# Antibody Fv mutations against a DUF192 domain-containing protein

Target, a DUF192 domain-containing protein from Mycoplasmopsis arginini (residues unprefixed): MNITIGGKNIPGEYLTNPEDIQRGMMGRTSLDGCMVFKMSRGHHSFWMKNCLIPLDIVFVLNGRVTQIHRDCPPPDVHRMNPPRYTGIGDHVIEFEGGTCPDVKVGDKVGIYP

Starting Fv (heavy chain H:, light chain L:, each numbered sequentially): VH: EVQLVESGGGLVQPGGSLRLSCAASGFTFSDYFMSWVRQAPGKGLEWVSVINMNGKAYYADSVKGRFTISRHNSKNTLYLQMNSLRAEDTAVYYCARGVFYFDVWGQGTTVTVSS VL: DIVMTQSPSFLSASVGDRVTITCRASQGIRRFRLAWYQQKPGKAPKLLIYAADKLESGVPSRFSGSGSGTEFTLTISSLQPEDFATYYCQQMDRNNRSTFGQGTKLEIK

Here is the predicted structure of the unmutated complex.
């Protein structure tokens, strides 16, 4: 699967079932391209429990960016409650932190399963 | 309270085998990548191997094919099976916790490979 | 593998001096993959800096890290007698393989 965002075509993994979505980036030490989460339309809250790398987390609704969380750090070994990252969308797109194209809320996103 | 304790070092002849153990306590062992790092006498640190939470292992080229890292999560124990030992494998072997940085280290166990 | 090259390999300095140790990577690396360690004779290494610039708990604030891409630095702002040690940089690459720099031995005059 691939996406178009910020004028770039980016290959990705497409996650649609609840178990895959819950697992997400857990235990991964790198991400080439992106990870795309198919969600029910609505308000979502993502957290980085058991994630090992920093992530850019982008919420998308009807092919438009609704919220961007850049360079979200993995949980500090000294923190017990990792922060949550929220947005409204029908998809969430994760990138290795610092690799999401330079886009802003309202920009177009093409998602091609 | 968080501790790593290595054991199983000793004197062994070239071509011999040795198994190192690392006992972990004070943290949820199954949640962490674990590494072996060695240091030859008077030399710098050399990463040897890492094992992820699911048992997938990665090795330095200098030991690949001769050493096997493993873990037993219910026993909170990391292992290093060393086969076909060479004089160049003489070192202090440290057990270390972490992925991109090693925040907990054991005291080390000494392996001497000599005729 | 990514080769980590430290400079200098050996350094002699006085108490109170500002000391800078450089680590160069053979290819660019992300900041979250880079760490610095202190090792005193006969002891295990101790983590000082992780993610290039984050100070590990219990490490004195005179230690700091900086850099990105291929060049990273460890700075001791005012050298203390207990800072006599060897210092290492380290990274883990995208293939889960880690490498250390060759070390910088710091002696106090």

All structures and effects on binding described here are computed, and none is measured.

## Trial 1

L:R33K, in CDR-L1, makes predicted affinity fall sharply. The parent's arginine hydrogen-bonds to the backbone of target T29, whereas the variant has no reliable binding pose. Lysine keeps the charge, so arginine's reach or hydrogen-bonding geometry probably matters.

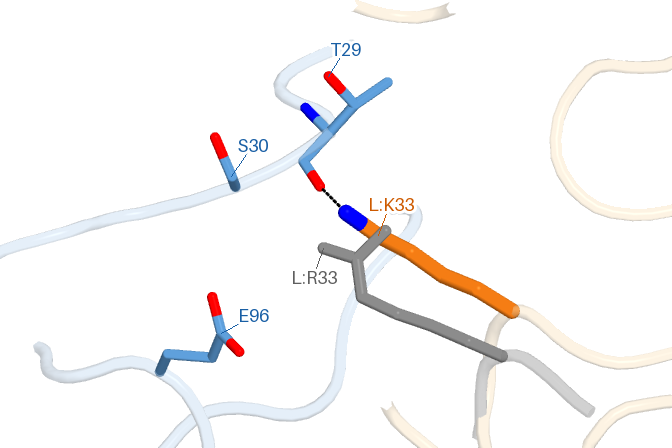
L:R33K near target T29, S30 and E96, with the old side chain gray, the new one orange and target residues blue. Each close-up shows one of several predicted models, with close polar atoms joined by dashes; a bond that most other predictions lack is treated as absent in the text.

## Trial 2

With L:F32D, also in CDR-L1, predicted affinity falls steeply. The phenylalanine packs against target I53, P54 and E96, and without it the model cannot place the Fv confidently. Aspartate likely suits this spot poorly, removing nonpolar surface and adding negative charge beside E96.

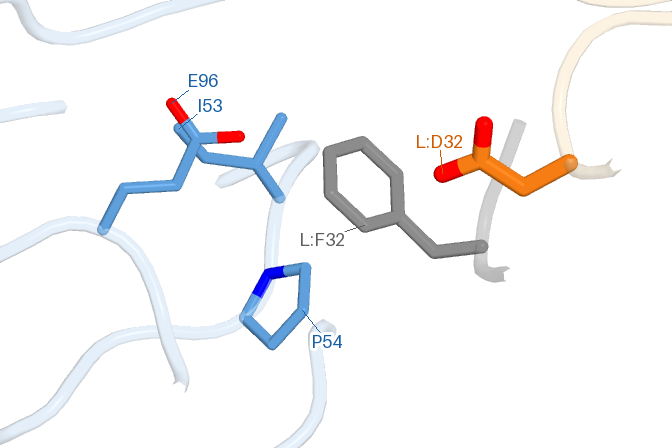
L:F32D beside target I53, P54 and E96.

## Trial 3

H:V99T, in CDR-H3, and L:F32V together cause a large fall in predicted affinity. No dependable pose remains. Threonine adds polarity where H:V99 touches target L52, and valine may be too small to replace the ring on I53 and P54. Either could be responsible.

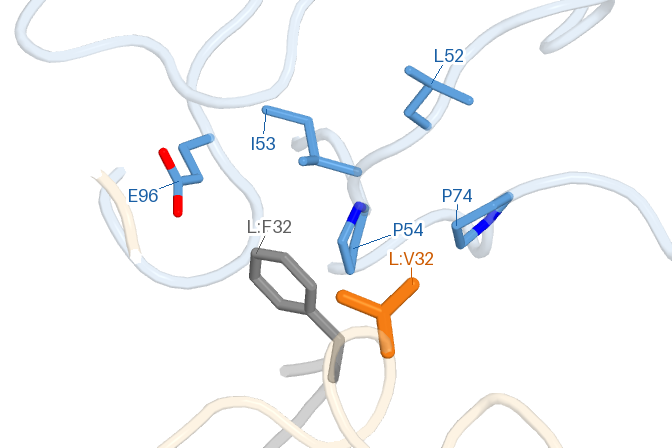
L:F32V with target L52, I53, P54, P74 and E96.

## Trial 4

The variant carries H:F100L in CDR-H3 and L:K54R and L:S57H in CDR-L2, and predicted affinity rises. The leucine keeps phenylalanine's contact with target L52 but gives up T29 and I53. H:V99 shifts from L52 to T29, which L:M92 now also touches. L:H57 packs against target H78, which serine only grazed, while L:54 makes no lasting contact with either side chain. The added packing may explain the gain, but no mutation is tested alone. This variant becomes the parent.

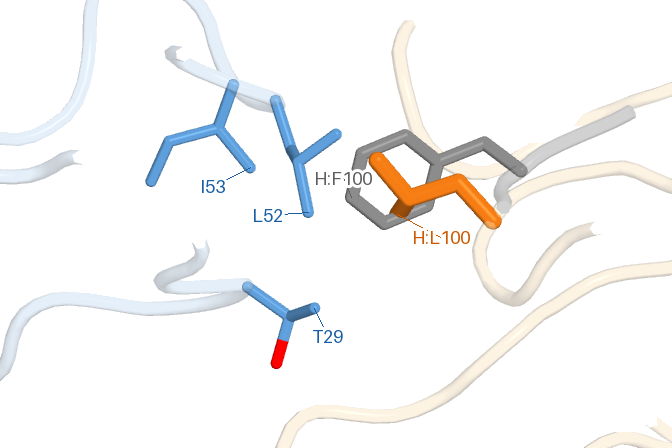
H:F100L with target T29, L52 and I53.

## Trial 5

Combining H:F33Q in CDR-H1, L:H57L and L:R94H in CDR-L3 makes predicted affinity fall a long way. The pose becomes uncertain. In the parent, H:F33 rests on target T29 and L52, and L:H57 on target H78. L:R94 packs against S30, hydrogen-bonds to the L31 backbone and forms salt bridges with D32 and E96. A shorter, mostly neutral histidine is unlikely to replace that network, though the other mutations may contribute.

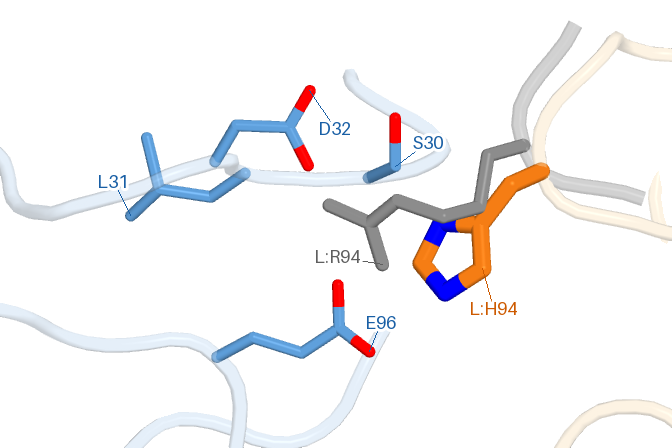
L:R94H near target S30, L31, D32 and E96.

## Trial 6

H:F33Y, L:R54F and L:R94N bring a steep fall in predicted affinity. The tyrosine keeps the packing on target T29 and L52, and adds packing and a backbone hydrogen bond at G27. L:54 still has no stable contact. Asparagine at L:94 only brushes S30, so the loss of both salt bridges and the L31 hydrogen bond is the likeliest cause.

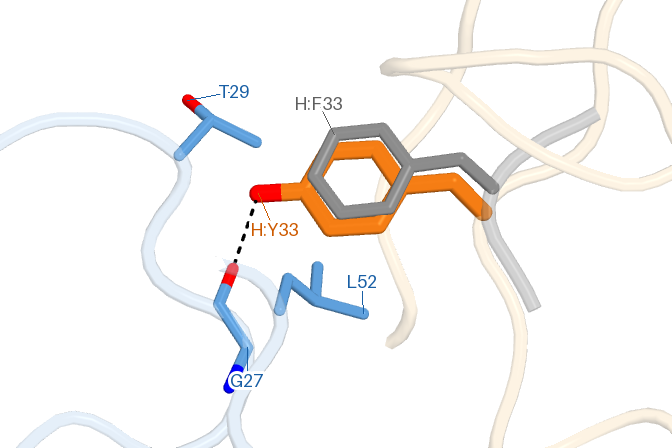
H:F33Y with target G27, T29 and L52.

## Trial 7

When H:L100Y, L:F32M and L:N96D in CDR-L3 are combined, predicted affinity falls heavily. The model gives no trustworthy pose. Tyrosine adds bulk where leucine meets target L52, methionine replaces the rigid ring on I53 and P54, and aspartate lacks the amide with which L:N96 may donate its hydrogen bond to T29. Their effects cannot be separated.

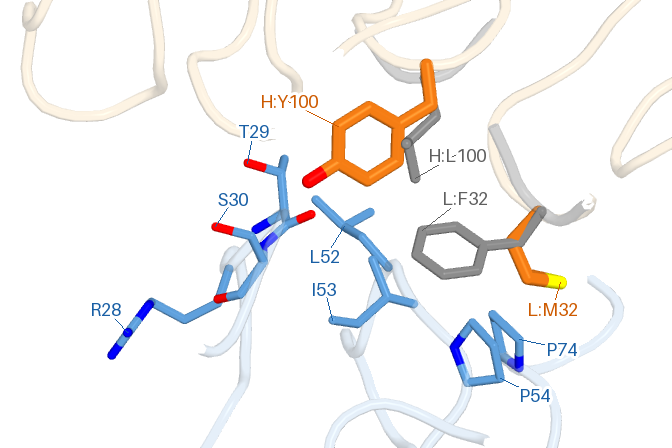
L:F32M and H:L100Y, laid onto the parent's pose, near target T29, L52, I53 and P54.

## Trial 8

For H:L100F, L:R33L and L:R94G, the fall in predicted affinity is large. No convincing pose is found. Phenylalanine at H:100 is accommodated in the starting design, so suspicion rests on the lost arginines. Leucine's side chain cannot hydrogen-bond to target T29, and glycine offers nothing to D32 or E96.

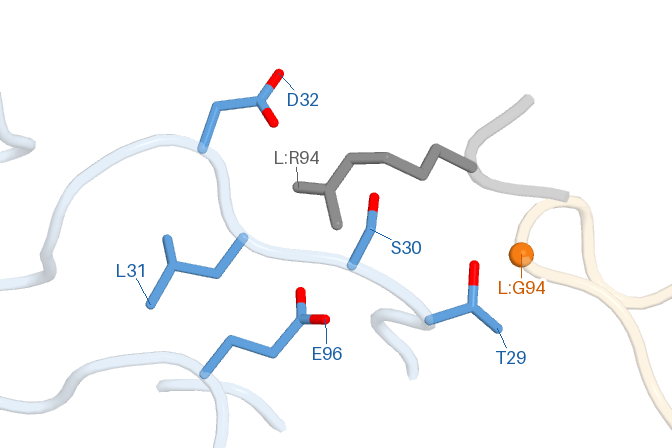
L:R94G with target T29, S30, L31, D32 and E96.

## Trial 9

Three CDR-L1 mutations, L:R30H, L:F32V and L:R33Q, make predicted affinity fall sharply. The Fv has no well-defined placement. In the parent, L:R30 forms a salt bridge with target E96 and a hydrogen bond to the G97 backbone. Histidine probably cannot make both, and the loop's contacts with I53, P54 and T29 are put at risk at the same time.

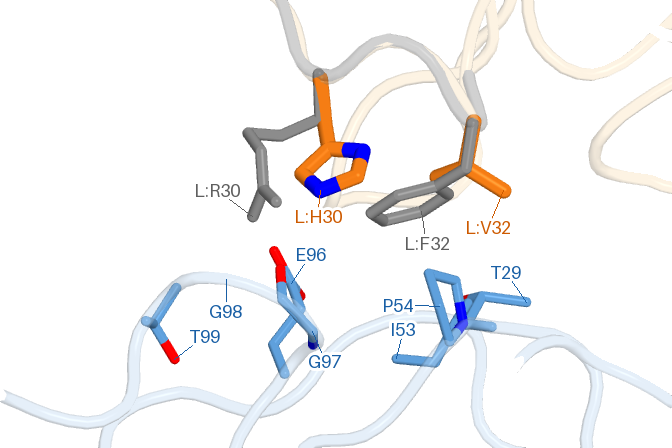
L:F32V and L:R30H, laid onto the parent's pose, near target I53, P54, E96 and G97.

## Trial 10

With L:R30K, L:R33T and L:R54Y, predicted affinity falls far below the parent's. The pose is unreliable. Lysine could still pair with target E96 but may not also reach G97, and threonine is probably too short to bond to T29. L:R54 has no steady contact to lose, although its replacement removes a positive charge.

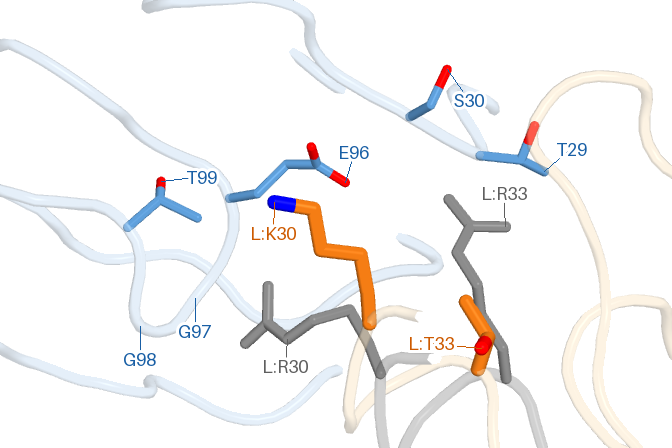
L:R30K and L:R33T near target T29, S30, E96 and G97.

## Trial 11

H:L100F, L:F32V and L:R94W produce a large fall in predicted affinity. The model settles on no pose. Beyond restoring the original side chain near target L52, the variant shrinks the one on I53 and P54 and puts an uncharged ring where arginine pairs with D32 and E96. Either light-chain change could account for the result.

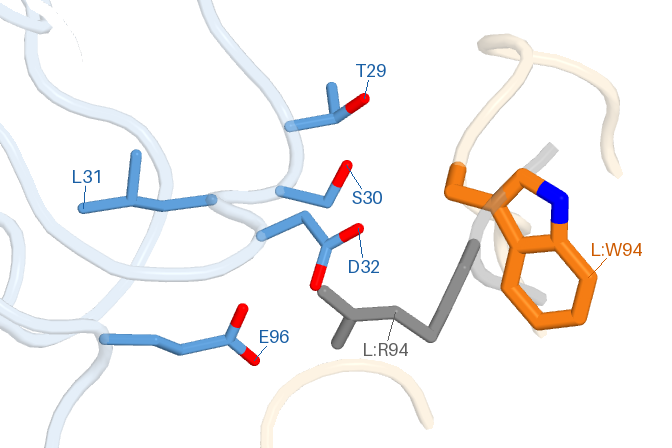
L:R94W with target T29, S30, L31, D32 and E96.

## Trial 12

Pairing H:V99Q with L:R54V makes predicted affinity fall steeply. No pose can be assigned with confidence. H:V99 packs against target T29 in the parent, and a longer, polar glutamine may fit badly there. An indirect effect from L:54, which has no persistent target contact, remains possible.

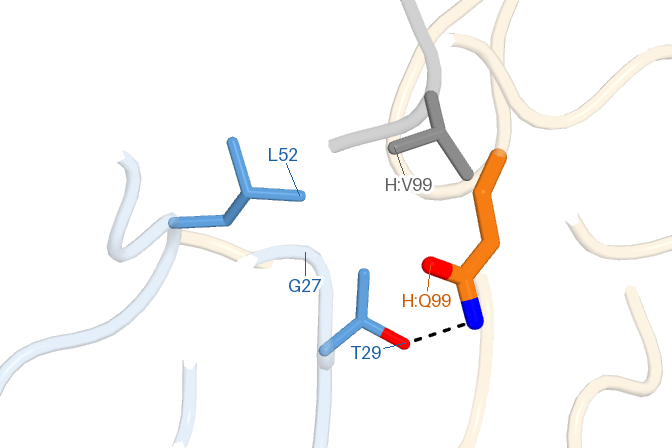
H:V99Q near target G27, T29 and L52.

## Trial 13

With H:Y101K alone, in CDR-H3, predicted affinity rises. Neither tyrosine nor lysine touches the target steadily, and H:V99 loses its packing on T29, so the contacts do not explain the gain. A change in loop shape or overall charge is conceivable. The mutation is carried into the new parent.

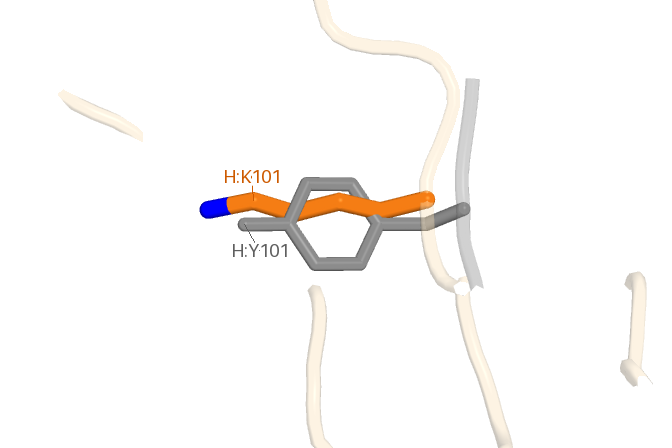
H:Y101K, with no target residue close enough to be drawn.

## Trial 14

H:F33W and L:M92L, in CDR-L3, give a rise in predicted affinity. The tryptophan stays on target T29, leaves L52 and hydrogen-bonds to the G27 backbone, presumably through its indole NH. Leucine packs against T29 as methionine does. H:V99 regains T29, while L:N96 stops packing there but keeps its hydrogen bond. The bond to G27 is a plausible source of the gain, though neither mutation is isolated. Both join the parent.

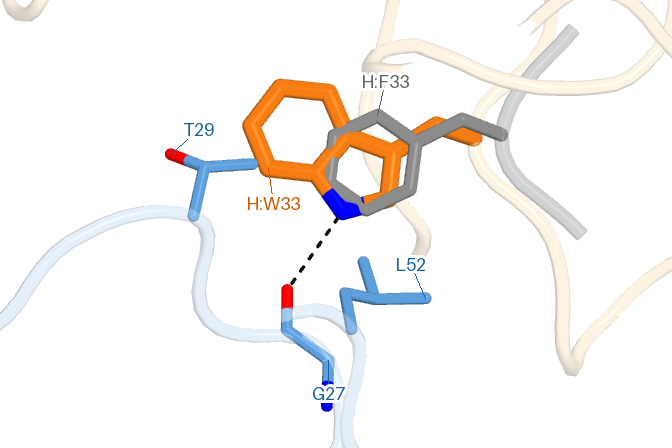
H:F33W with target G27, T29 and L52.

## Trial 15

Under H:L100F and L:R30E, predicted affinity falls. The phenylalanine adds target T29 and I53 to leucine's contact with L52. Glutamate, however, loses the E96 salt bridge and the G97 hydrogen bond, and sits close to the like charge of E96. That reversal is the more likely cause.

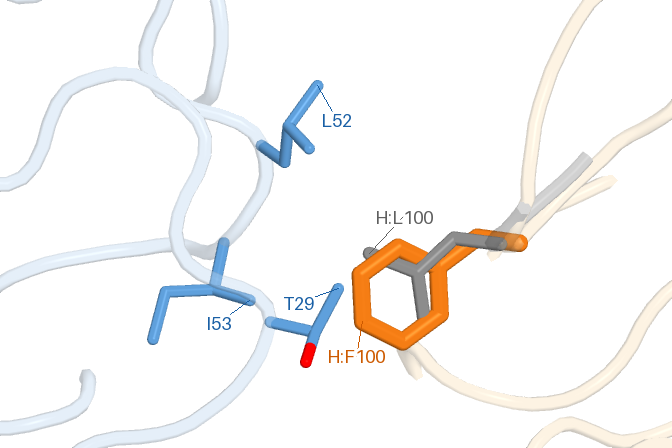
H:L100F with target T29, L52 and I53.

## Trial 16

L:R33T and L:L92R lead to a fall in predicted affinity. Neither new side chain holds a target contact, so T29 loses both the hydrogen bond from L:R33 and the packing from L:L92. L:R30 moves its backbone hydrogen bond from G97 to T29, which may partly compensate.

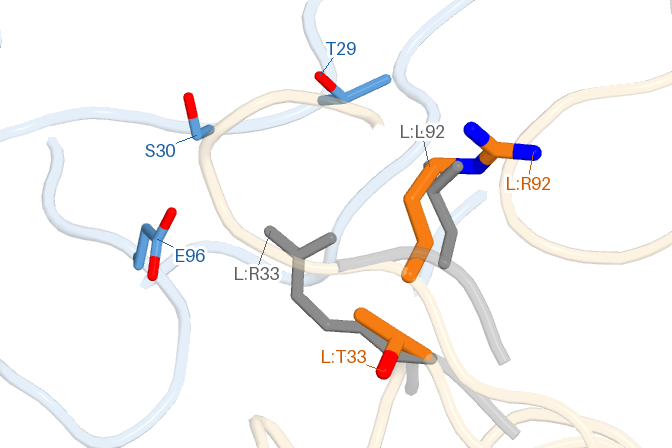
L:R33T and L:L92R near target T29, S30 and E96.

## Trial 17

With L:R30L and L:R94N, predicted affinity falls sharply. The leucine only skims target E96 and T99, and the asparagine hardly reaches S30. Both arginines' salt bridges and the G97 hydrogen bond are gone. L:R33 forms a new salt bridge with E96, apparently too little to offset these losses.

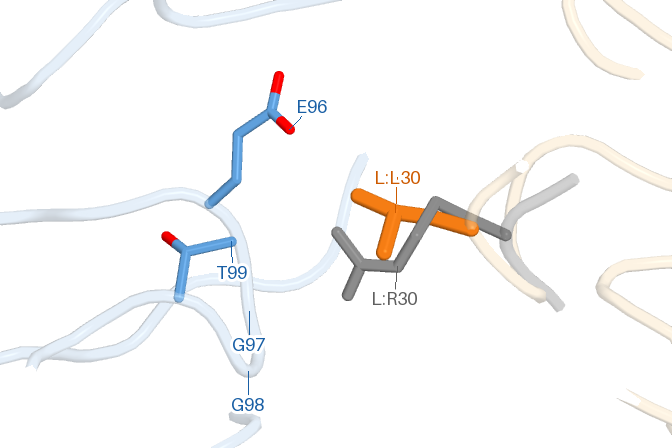
L:R30L beside target E96, G97, G98 and T99.

## Trial 18

H:W33D and H:V99S cause a heavy fall in predicted affinity. Both small, polar side chains make only marginal contact with target T29 and L52, and the G27 hydrogen bond disappears. H:M53 in CDR-H2 gains packing on L52, but this probably cannot replace the lost coverage of T29.

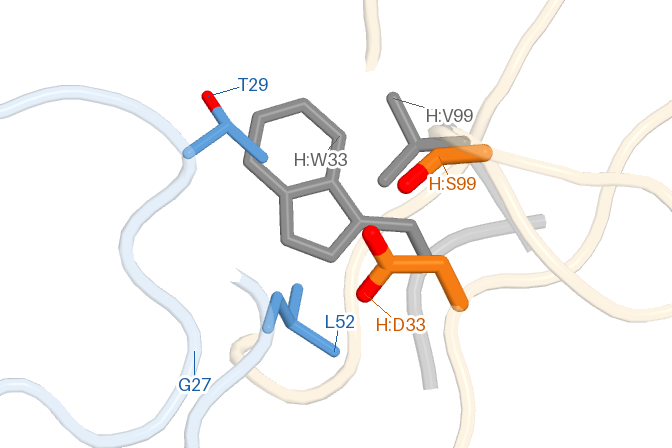
H:W33D and H:V99S near target G27, T29 and L52.

## The best design

The best design comes from trial 14 and carries H:F33W, H:F100L, H:Y101K, L:K54R, L:S57H and L:M92L. Its predicted affinity is far higher than the starting design's, and its interface is modelled with confidence.

Final sequences: VH: EVQLVESGGGLVQPGGSLRLSCAASGFTFSDYWMSWVRQAPGKGLEWVSVINMNGKAYYADSVKGRFTISRHNSKNTLYLQMNSLRAEDTAVYYCARGVLKFDVWGQGTTVTVSS VL: DIVMTQSPSFLSASVGDRVTITCRASQGIRRFRLAWYQQKPGKAPKLLIYAADRLEHGVPSRFSGSGSGTEFTLTISSLQPEDFATYYCQQLDRNNRSTFGQGTKLEIK

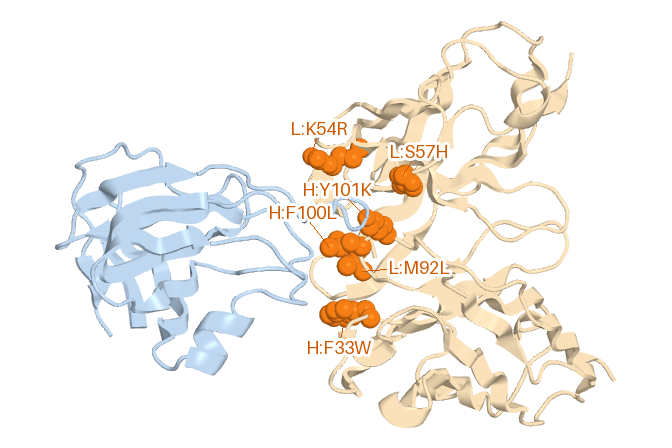
The final complex, with the target pale blue, the binder pale orange and side chains that differ from the start shown as orange spheres.

## What the predictions favor

The predictions favor three light-chain arginines: L:R94 for target D32 and E96, L:R30 for E96 and the G97 backbone, and L:R33 for the T29 backbone. Every variant replacing one has lower predicted affinity, although only L:R33K is tested alone. They also favor the aromatic L:F32 against I53, P54 and E96.

Around target T29, the favored design packs with nonpolar H:W33, H:V99 and L:L92 and adds a hydrogen bond from L:N96. H:W33 also bonds to the G27 backbone, H:M53 packs against G27, H:L100 covers L52 and L:H57 rests on target H78. Much of this evidence comes from combined mutations, and the preference for H:K101 has no explanation in the contacts.

The predictions argue against acidic side chains near target E96, shorter or neutral substitutes for the three arginines, loss of the ring at L:32, and non-aromatic polar residues at H:33 and H:99.